# Minibinder edits against a bacterial rhodanese domain-containing protein

The target is a bacterial rhodanese domain-containing protein, possibly a single domain of it.

Target sequence: MHTIISRDQLKTLLNRSEELVLVNSLSTEEFEHEHIPGSINIPADEIERLASSLLKEDDLIVVYSSSPRCMISAVAADKLTTIGYENVLRFSGGITEWEAAGFPVEQGYSARGKAA

Starting binder sequence: DSFDALMENYDALYSEPFLMILYKRLLAAMDRSPDGRLTREDVRRILPGIPEEIVDEFYNQFKNMSPENIASLKRLLQ

The two are predicted to dock like this:
Amino acid sequence: MHTIISRDQLKTLLNRSEELVLVNSLSTEEFEHEHIPGSINIPADEIERLASSLLKEDDLIVVYSSSPRCMISAVAADKLTTIGYENVLRFSGGITEWEAAGFPVEQGYSARGKAA
Amino acid sequence: DSFDALMENYDALYSEPFLMILYKRLLAAMDRSPDGRLTREDVRRILPGIPEEIVDEFYNQFKNMSPENIASLKRLLQ
């Protein structure tokens, strides 16, 4: 069972620590269309293949997807915890809630791992 | 019971327990479909009276969901 955090909690974490890894669990096409600044992309169905090359076991990981009604981030968080990541949080509000608050988003074909 | 309460309280669509129930119903409708795909009409039947924006959101999520994600979601919801 992973912990769900609010938009305000995520904002607080981002303001405090650059050691946070923010994971967009959508398809690469969806990530390139828009994502939260500083995100890396690990599609939920690629987590088992890609996680060990992109994440450290003790990273503080926040996973998100498109909206509060999208359960893809729940699938992603469950997979990460199942394969051994112990510090997994889920931002269930997703990019829709982030944008509704007026916060910036990025676009990019190669924004994987880049900070804004 | 709980599904009817969901339909009368729009904010309940942000509730994880009710969202899990809803996804189980949407997956079942997809599995009963002749081509294995969820339709907008399936969403409307399961969520009568919900705004078309929300119908489109669920429809597009399922339309774009990989078989691996569908299987993972089914395991998560069991």
């Amino acid at each position: 069972m992973h912990t769900i955090i609010s938009r305000d909690q995520l904002k607080t974490l981002l303001n405090r620590s650059e050691e946070l890894v923010l994971v967009n669990s959508l398809s690469t096409e969806e990530f390139e269309h828009e994502h939260i600044p500083g995100s890396i992309n690990i599609p939920a169905d690629e987590i088992e293949r890609l996680a060990s090359s992109l994440l450290k076991e003790d990273d503080l990981i926040v996973v998100y997807s498109s909206s509060p009604r999208c359960m893809i981030s729940a699938v992603a968080a469950d997979k990460l915890t199942t394969i051994g990541y112990e510090n997994v949080l889920r931002f269930s509000g997703g990019i829709t809630e982030w944008e509704a608050a007026g916060f910036p988003v990025e676009q990019g074909y190669s924004a994987r791992g880049k900070a804004a | 019971d709980s599904f009817d309460a969901l339909m009368e309280n729009y904010d309940a669509l942000y509730s994880e327990p009710f969202l899990m129930i809803l996804y189980k119903r949407l997956l079942a409708a997809m599995d009963r479909s002749p081509d294995g795909r969820l339709t907008r009409e399936d969403v409307r039947r399961i969520l009568p009276g919900i705004p078309e924006e929300i119908v489109d959101e669920f429809y597009n999520q399922f339309k774009n969901m990989s078989p691996e994600n569908i299987a993972s979601l089914k395991r998560l919801l069991q």

All structures and binding effects here were predicted by a model, and experiments might show something different.

Step 1. The binder edits S2P+N69D+S72A underperformed the starting design in silico, leaving it as the reference. In helix 5, binder N69 had hydrogen-bonded to the backbone of target D45 and rested against target I72. Aspartate kept the bond but lost the I72 contact and brought a negative charge near D45. Alanine at 72 gave up a hydrogen bond to target K79, while position 2 lay away from the interface. Either helix change may have contributed.

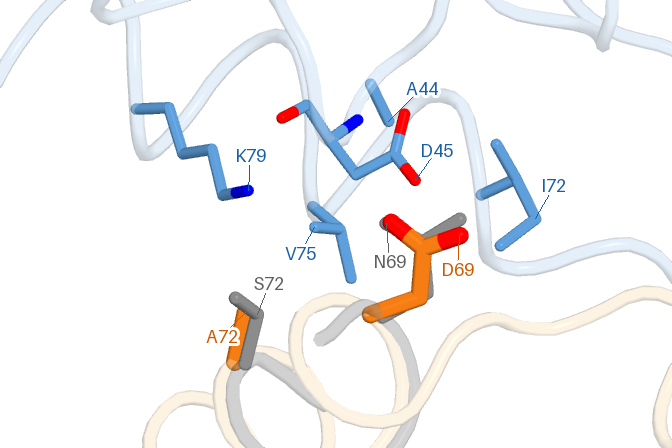
N69D and S72A near target D45, I72, V75 and K79, with old side chains in gray, new ones in orange and target residues in blue. Dashes in these pictures mark polar contacts in a single prediction; only those that persist from model to model count as bonds in the text.

Step 2. L19Q+M20V+L76F was strongly disfavored by the calculation and was dropped. Binder L19 and M20, in helix 2, had covered target M71, with L19 also reaching target R69. Binder L76, in helix 5, had lain against target A74, V75 and D78. The variant could not be placed reliably, perhaps because a polar group and altered shapes disturbed this largely nonpolar fit.

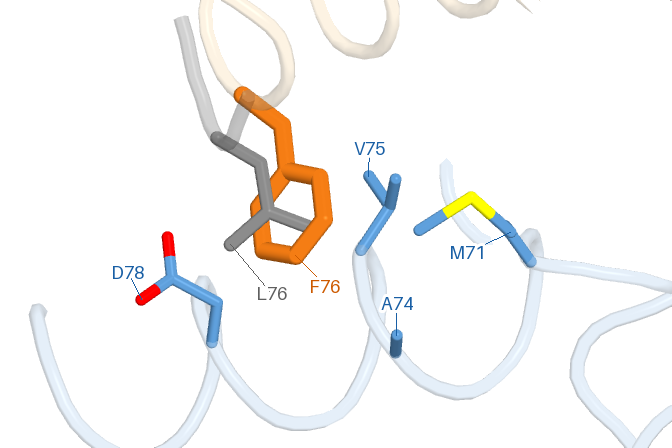
L76F with target M71, A74, V75 and D78.

Step 3. L19Y+Q61N+N69Q was far less likely to bind, by the model, and the reference stood. The edits enlarged the binder side chain touching target R69 and M71, shortened the helix 4 amide against target C70, and lengthened the amide bonded to target D45. Reach may matter at these sites, but the pose was too uncertain to tell.

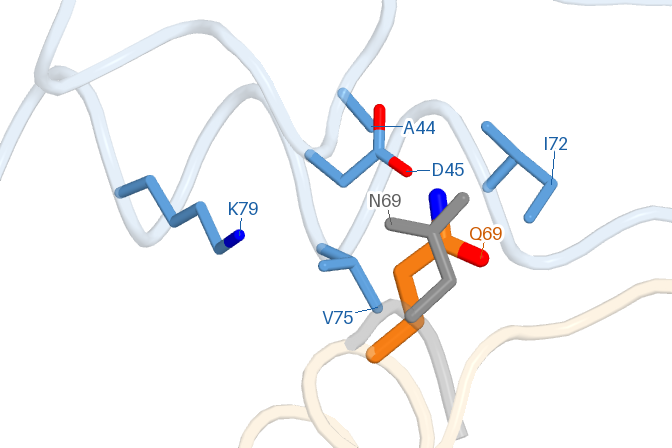
N69Q with target A44, D45, I72, V75 and K79.

Step 4. Y23R+I54L+L77I was predicted to be very damaging and was discarded. Binder Y23, in helix 2, had hydrogen-bonded to the backbone of target R69 and M71. Binder I54 had touched target R69, and binder L77 target M71. No dependable pose emerged. Exchanging a ring for a positive side chain beside a target arginine could have hurt, although the other edits also reshaped contacts.

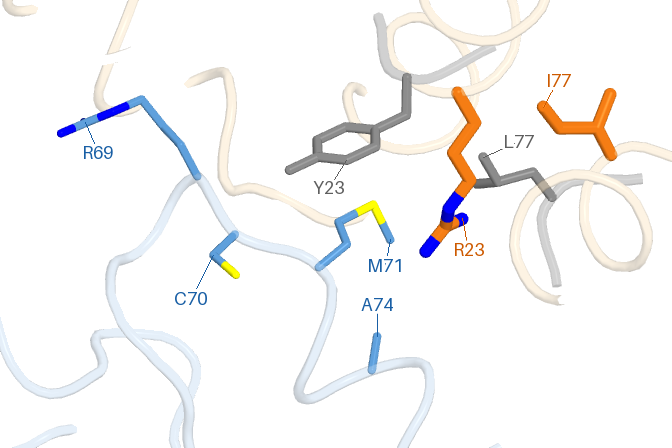
Y23R and L77I, laid onto the earlier pose, with target R69, C70, M71 and A74.

Step 5. L76N underperformed the reference by a wide margin in silico and was not kept. The binder leucine had covered target A74, V75 and D78, whereas the asparagine variant had no trustworthy placement. As a lone edit, it suggested that a small polar side chain poorly suits this partly hydrophobic patch of target helix.

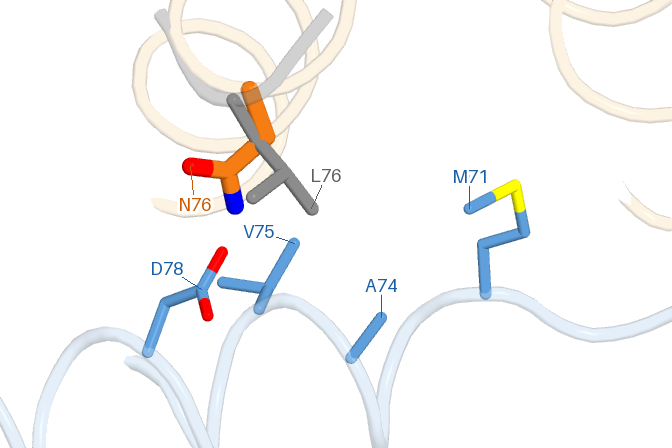
L76N with target M71, A74, V75 and D78.

Step 6. Y10P+N69D+L76Y outperformed the reference in silico and replaced it. Tyrosine at binder 76 kept the leucine's partners and also reached target M71. Binder D69 again sat near the like-charged target D45, position 10 made no lasting contact, and binder Y14 and Y23 each lost a hydrogen bond. The ring's wider coverage was a plausible source of the gain, though it was not tested alone.

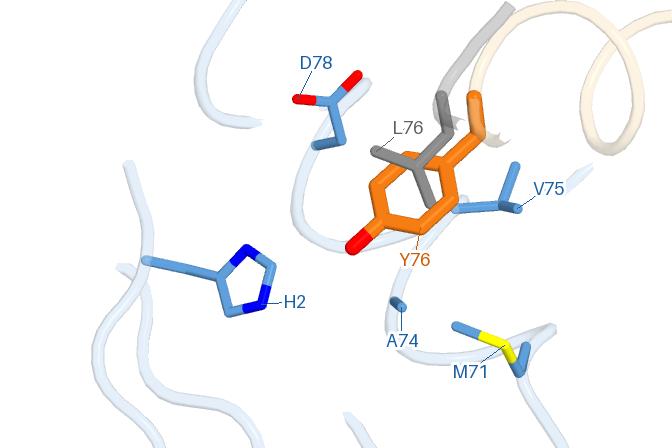
L76Y with target H2, M71, A74, V75 and D78.

Step 7. Y23L+E57K+M65Y was heavily disfavored by the calculation and was set aside. Binder E57, in helix 4, had formed a salt bridge with target R69 and a hydrogen bond with target S67, and lysine would be expected to repel that arginine. Leucine at 23 lacked the hydroxyl for bonding to the R69 backbone, and tyrosine added bulk where binder M65 had met target I72. The resulting pose was unreliable.

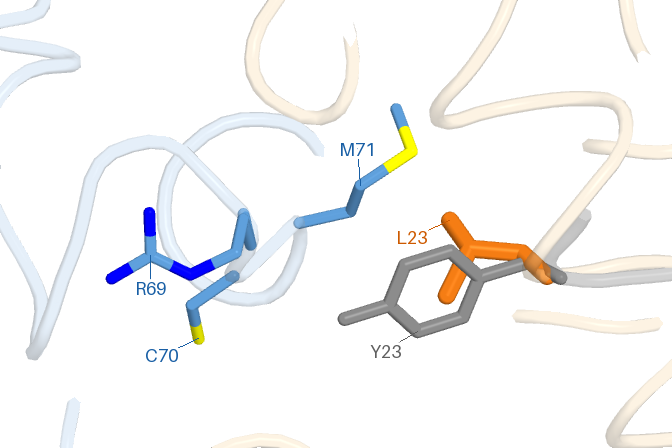
Y23L, laid onto the earlier pose, with target R69, C70 and M71.

Step 8. L13M+N64I+L73I made binding much less likely, by the model, and was not adopted. Binder loop residue 13 lost its contact with target R69. Isoleucine at 64 could not make the asparagine's hydrogen bond to target E30 and only grazed it. Binder 73 still touched target V75, so the visible losses lay at the other two positions.

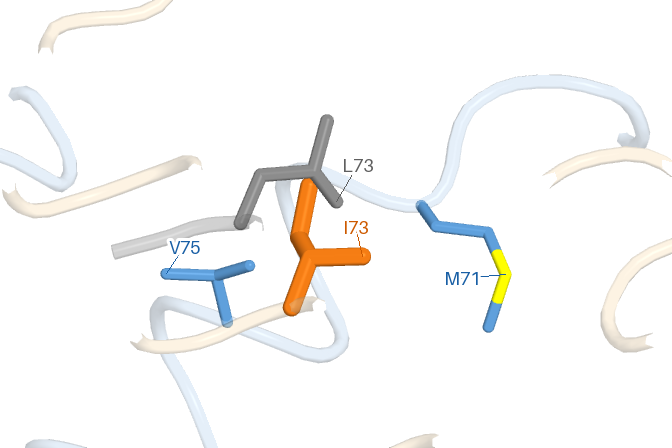
L73I with target M71 and V75.

Step 9. D69Q+S72E+Y76L fell far short of the reference in silico and was dropped. All three edits lay in helix 5, where binder D69 had bonded to the backbone of target D45, binder S72 to target K79, and binder Y76 had stretched from target M71 to D78. The model found no convincing arrangement. Leucine had served at 76 in the starting design, so its return alone seemed an incomplete explanation.

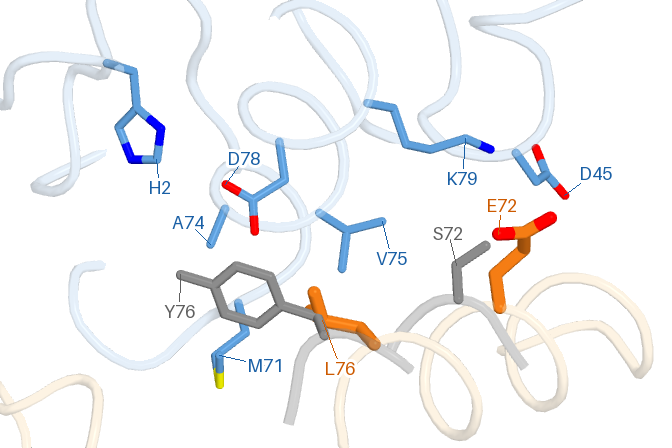
Y76L and S72E with target H2, D45, M71, A74, V75, D78 and K79.

Step 10. M20E+D31R+E57L was predicted to be severely damaging, so the reference was retained. Glutamate put a charge where binder M20 had met the nonpolar target M71. Leucine at 57 could neither pair with target R69 nor bond to target S67, while binder 31 had been outside the interface. Either chemical mismatch might explain the uncertain pose.

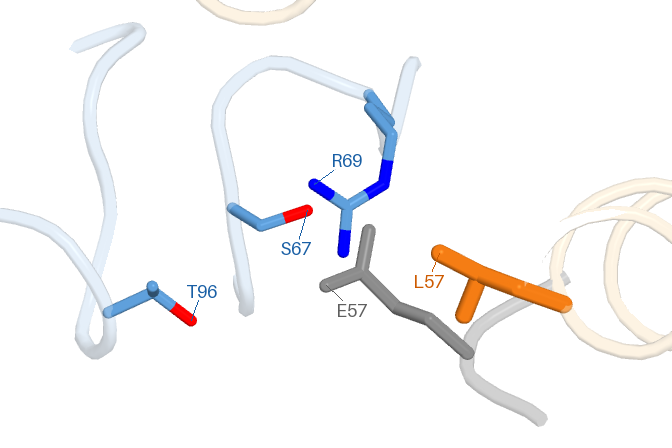
E57L with target S67, R69 and T96.

Step 11. With E57D+F58I+Y76Q, binding was far less likely, by the model, and the variant was discarded. Aspartate kept the charge that paired with target R69 but shortened its reach. Isoleucine removed the binder ring lying against that arginine, and glutamine replaced the ring over target M71, A74 and V75. No pose was reliable enough to separate these effects.

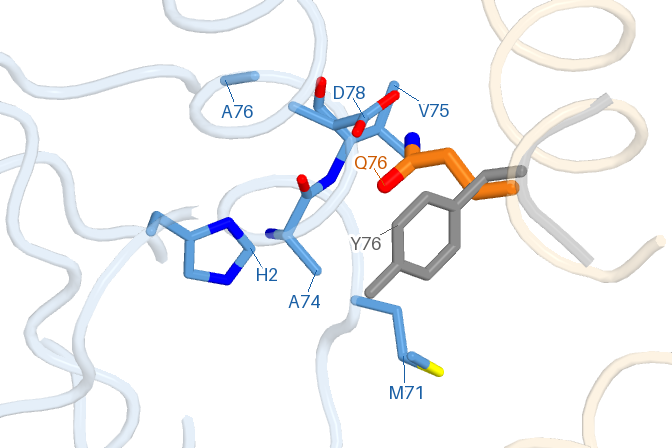
Y76Q, laid onto the earlier pose, with target H2, M71, A74, V75 and D78.

Step 12. S66V was favored by the calculation and became the reference. The serine, in the binder loop before helix 5, had hydrogen-bonded to target D45, which valine only brushed. Elsewhere, binder Q61 gained hydrogen bonds to the backbone of target M71 and I72, and binder E16 met target I4. Binder E57 lost its bond to target S67, S72 its bond to target K79, and Y76 its contact with target V75. Releasing D45 may have let the binder settle differently.

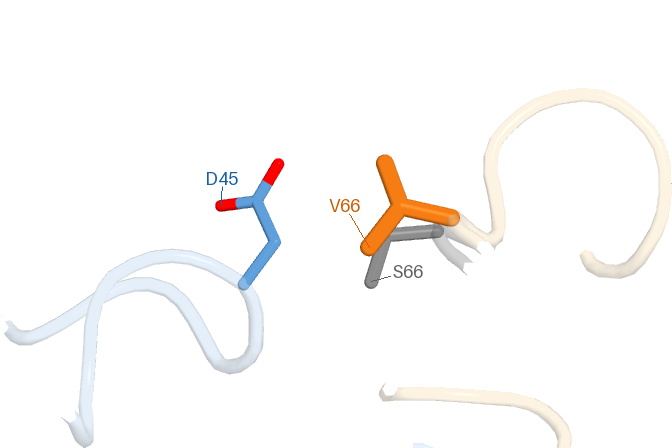
S66V with target D45, the old binder laid onto the new pose.

Step 13. D4E+Y14D+S72A was predicted to be advantageous and was carried forward. Binder S72 had by now been hydrogen-bonded to target D78 and the backbone of target V75. Alanine gave up those bonds but sat against V75, D78 and K79, and binder Y76 gained contact with target M1. Binder 14 largely withdrew from target P68, and position 4 stayed clear. S72A had also been in the disfavored step 1, so its effect may depend on context or have been outweighed by its companions.

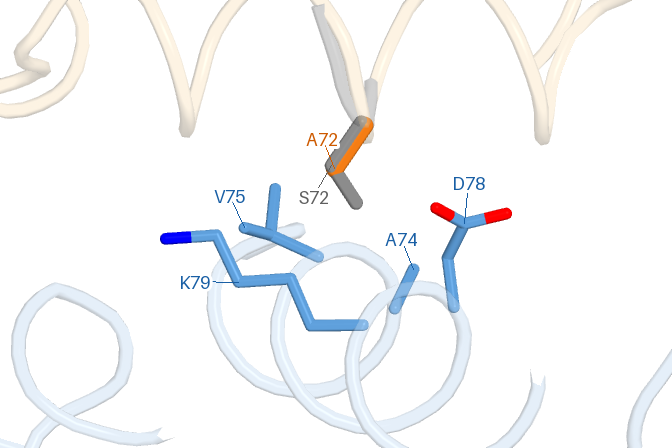
S72A with target A74, V75, D78 and K79.

Step 14. E57L+E68Q+L73F greatly underperformed in silico and was not retained. Leucine at binder 57 again removed the salt bridge to target R69. Phenylalanine added bulk where binder L73 had fitted against target M71 and V75, whereas binder E68 had only skimmed target E48 and K79. With the placement uncertain, lost charge pairing and crowding were both possible causes.

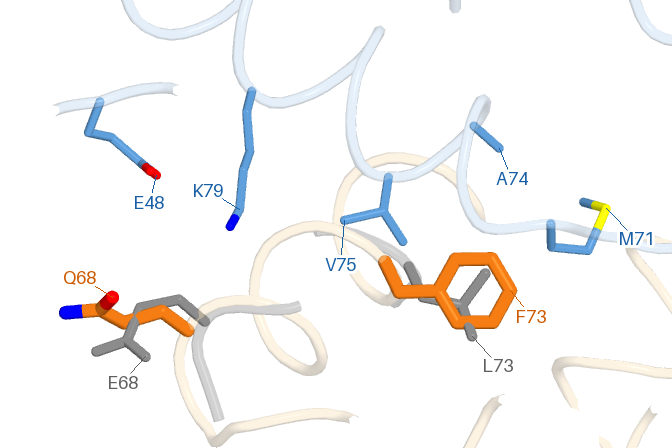
L73F and E68Q with target E48, M71, A74, V75 and K79.

Step 15. The calculation strongly disfavored Y23F+M65Y+A72K, and the reference stayed. Phenylalanine at binder 23 still touched target M71 but, lacking a hydroxyl, lost the bond to the backbone of target R69. Lysine at 72 kept only the like-charged target K79 as a partner, and position 65 remained marginal. Binder R75 also lost its salt bridge to target D78, suggesting that helix 5 sat less well.

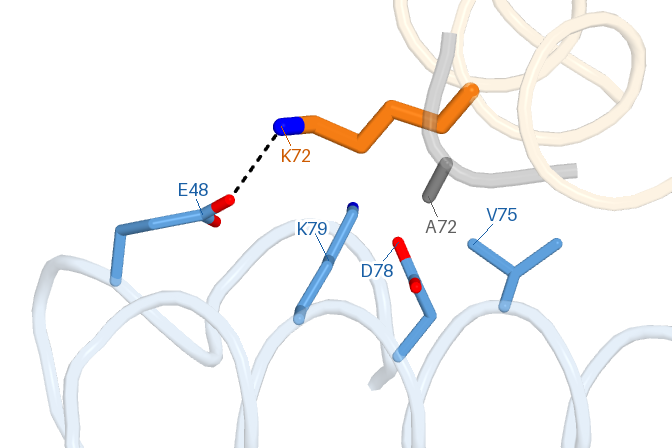
A72K with target E48, V75, D78 and K79.

Step 16. Q61I+A72S+R75P was predicted to do major damage and was dropped. Isoleucine could not reproduce the bonds from binder Q61 to the backbone of target M71 and I72. Proline removed the binder's salt bridge to target D78 and may have distorted helix 5. Serine at 72 had been present in earlier references, making it a weaker suspect for the poorly defined pose.

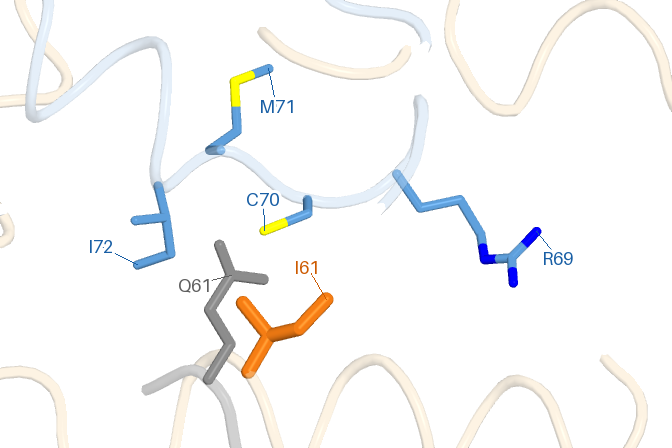
Q61I, laid onto the earlier pose, with target R69, C70, M71 and I72.

Step 17. P48E+A72E+L73F was much less likely to bind, by the model, and was not taken up. Binder P48 had lain in a loop off the interface. The other edits enlarged neighboring binder side chains facing target V75, and the glutamate could have come near the acidic target D78. Crowding or repulsion was plausible, but no credible pose was available to confirm either.

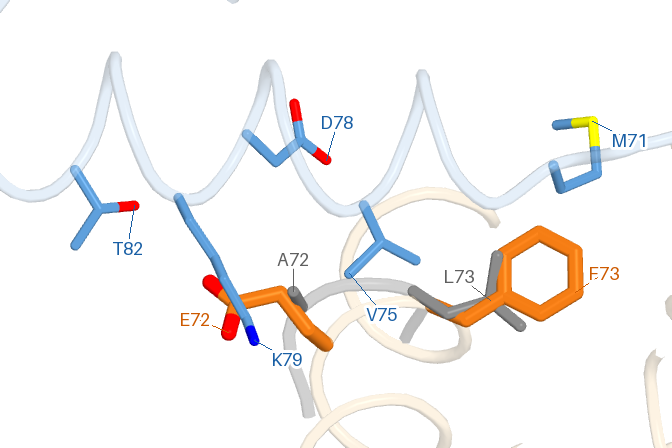
A72E and L73F with target M71, V75, D78, K79 and T82.

Step 18. D69N underperformed the reference sharply in silico and was not kept. Binder D69 had by this stage rested on target V75 and formed a salt bridge with target K79. The neutral asparagine returned to target D45 and I72. Other starting contacts reappeared, while binder Q61 lost its bond to the target M71 backbone. The charge therefore seemed to hold the newer arrangement, a role it had not shown beside D45 in steps 1 and 6.

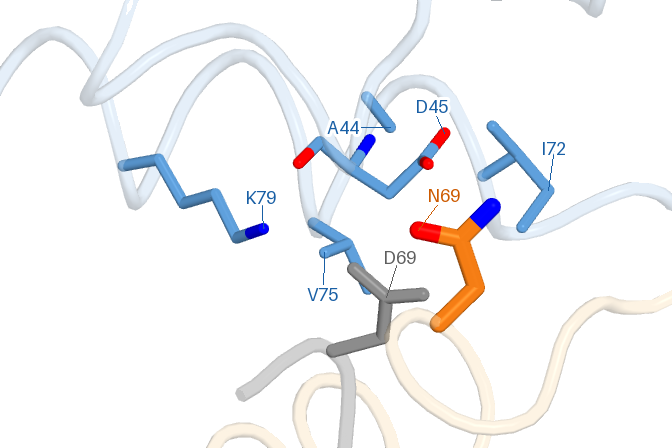
D69N with target A44, D45, I72, V75 and K79.

The best design overall came from step 13 and carried D4E+Y10P+Y14D+S66V+N69D+S72A+L76Y. It far outperformed the starting design in silico, with a confidently predicted interface.

Final binder sequence: DSFEALMENPDALDSEPFLMILYKRLLAAMDRSPDGRLTREDVRRILPGIPEEIVDEFYNQFKNMVPEDIAALKRYLQ

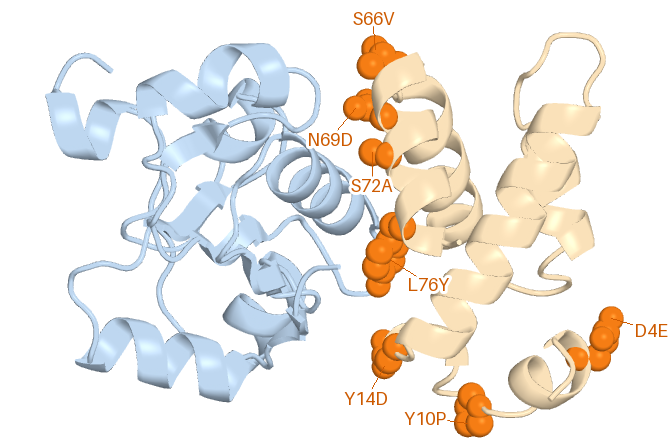
The final complex, with the target in pale blue, the binder in pale orange and side chains that differ from the start as orange spheres.

The predictions favor a binder that surrounds target R69 and covers the helix from target M71 to K79. Around R69, they favor an acidic partner at binder 57, with nonpolar support from L13, L19, I54 and F58. Binder Y23 and Q61 supply hydrogen bonds to the nearby target backbone, and binder E16 pairs with target R90.

Along the target helix, the model prefers leucine at binder 73, a small side chain at 72, and tyrosine at 76, which reaches target M1, H2, M71 and A74 and bonds to R90. Binder D69 and R75 complement target K79 and D78. At binder 66, valine is favored over a serine bonded to target D45.

Single edits support valine at 66 and argue against asparagine at 76 or, in the final arrangement, at 69. The predictions also discourage removing the acid at 57 or the hydroxyl at 23, enlarging 72 or 73, and putting proline at 75, though these changes were seen only in combination with others.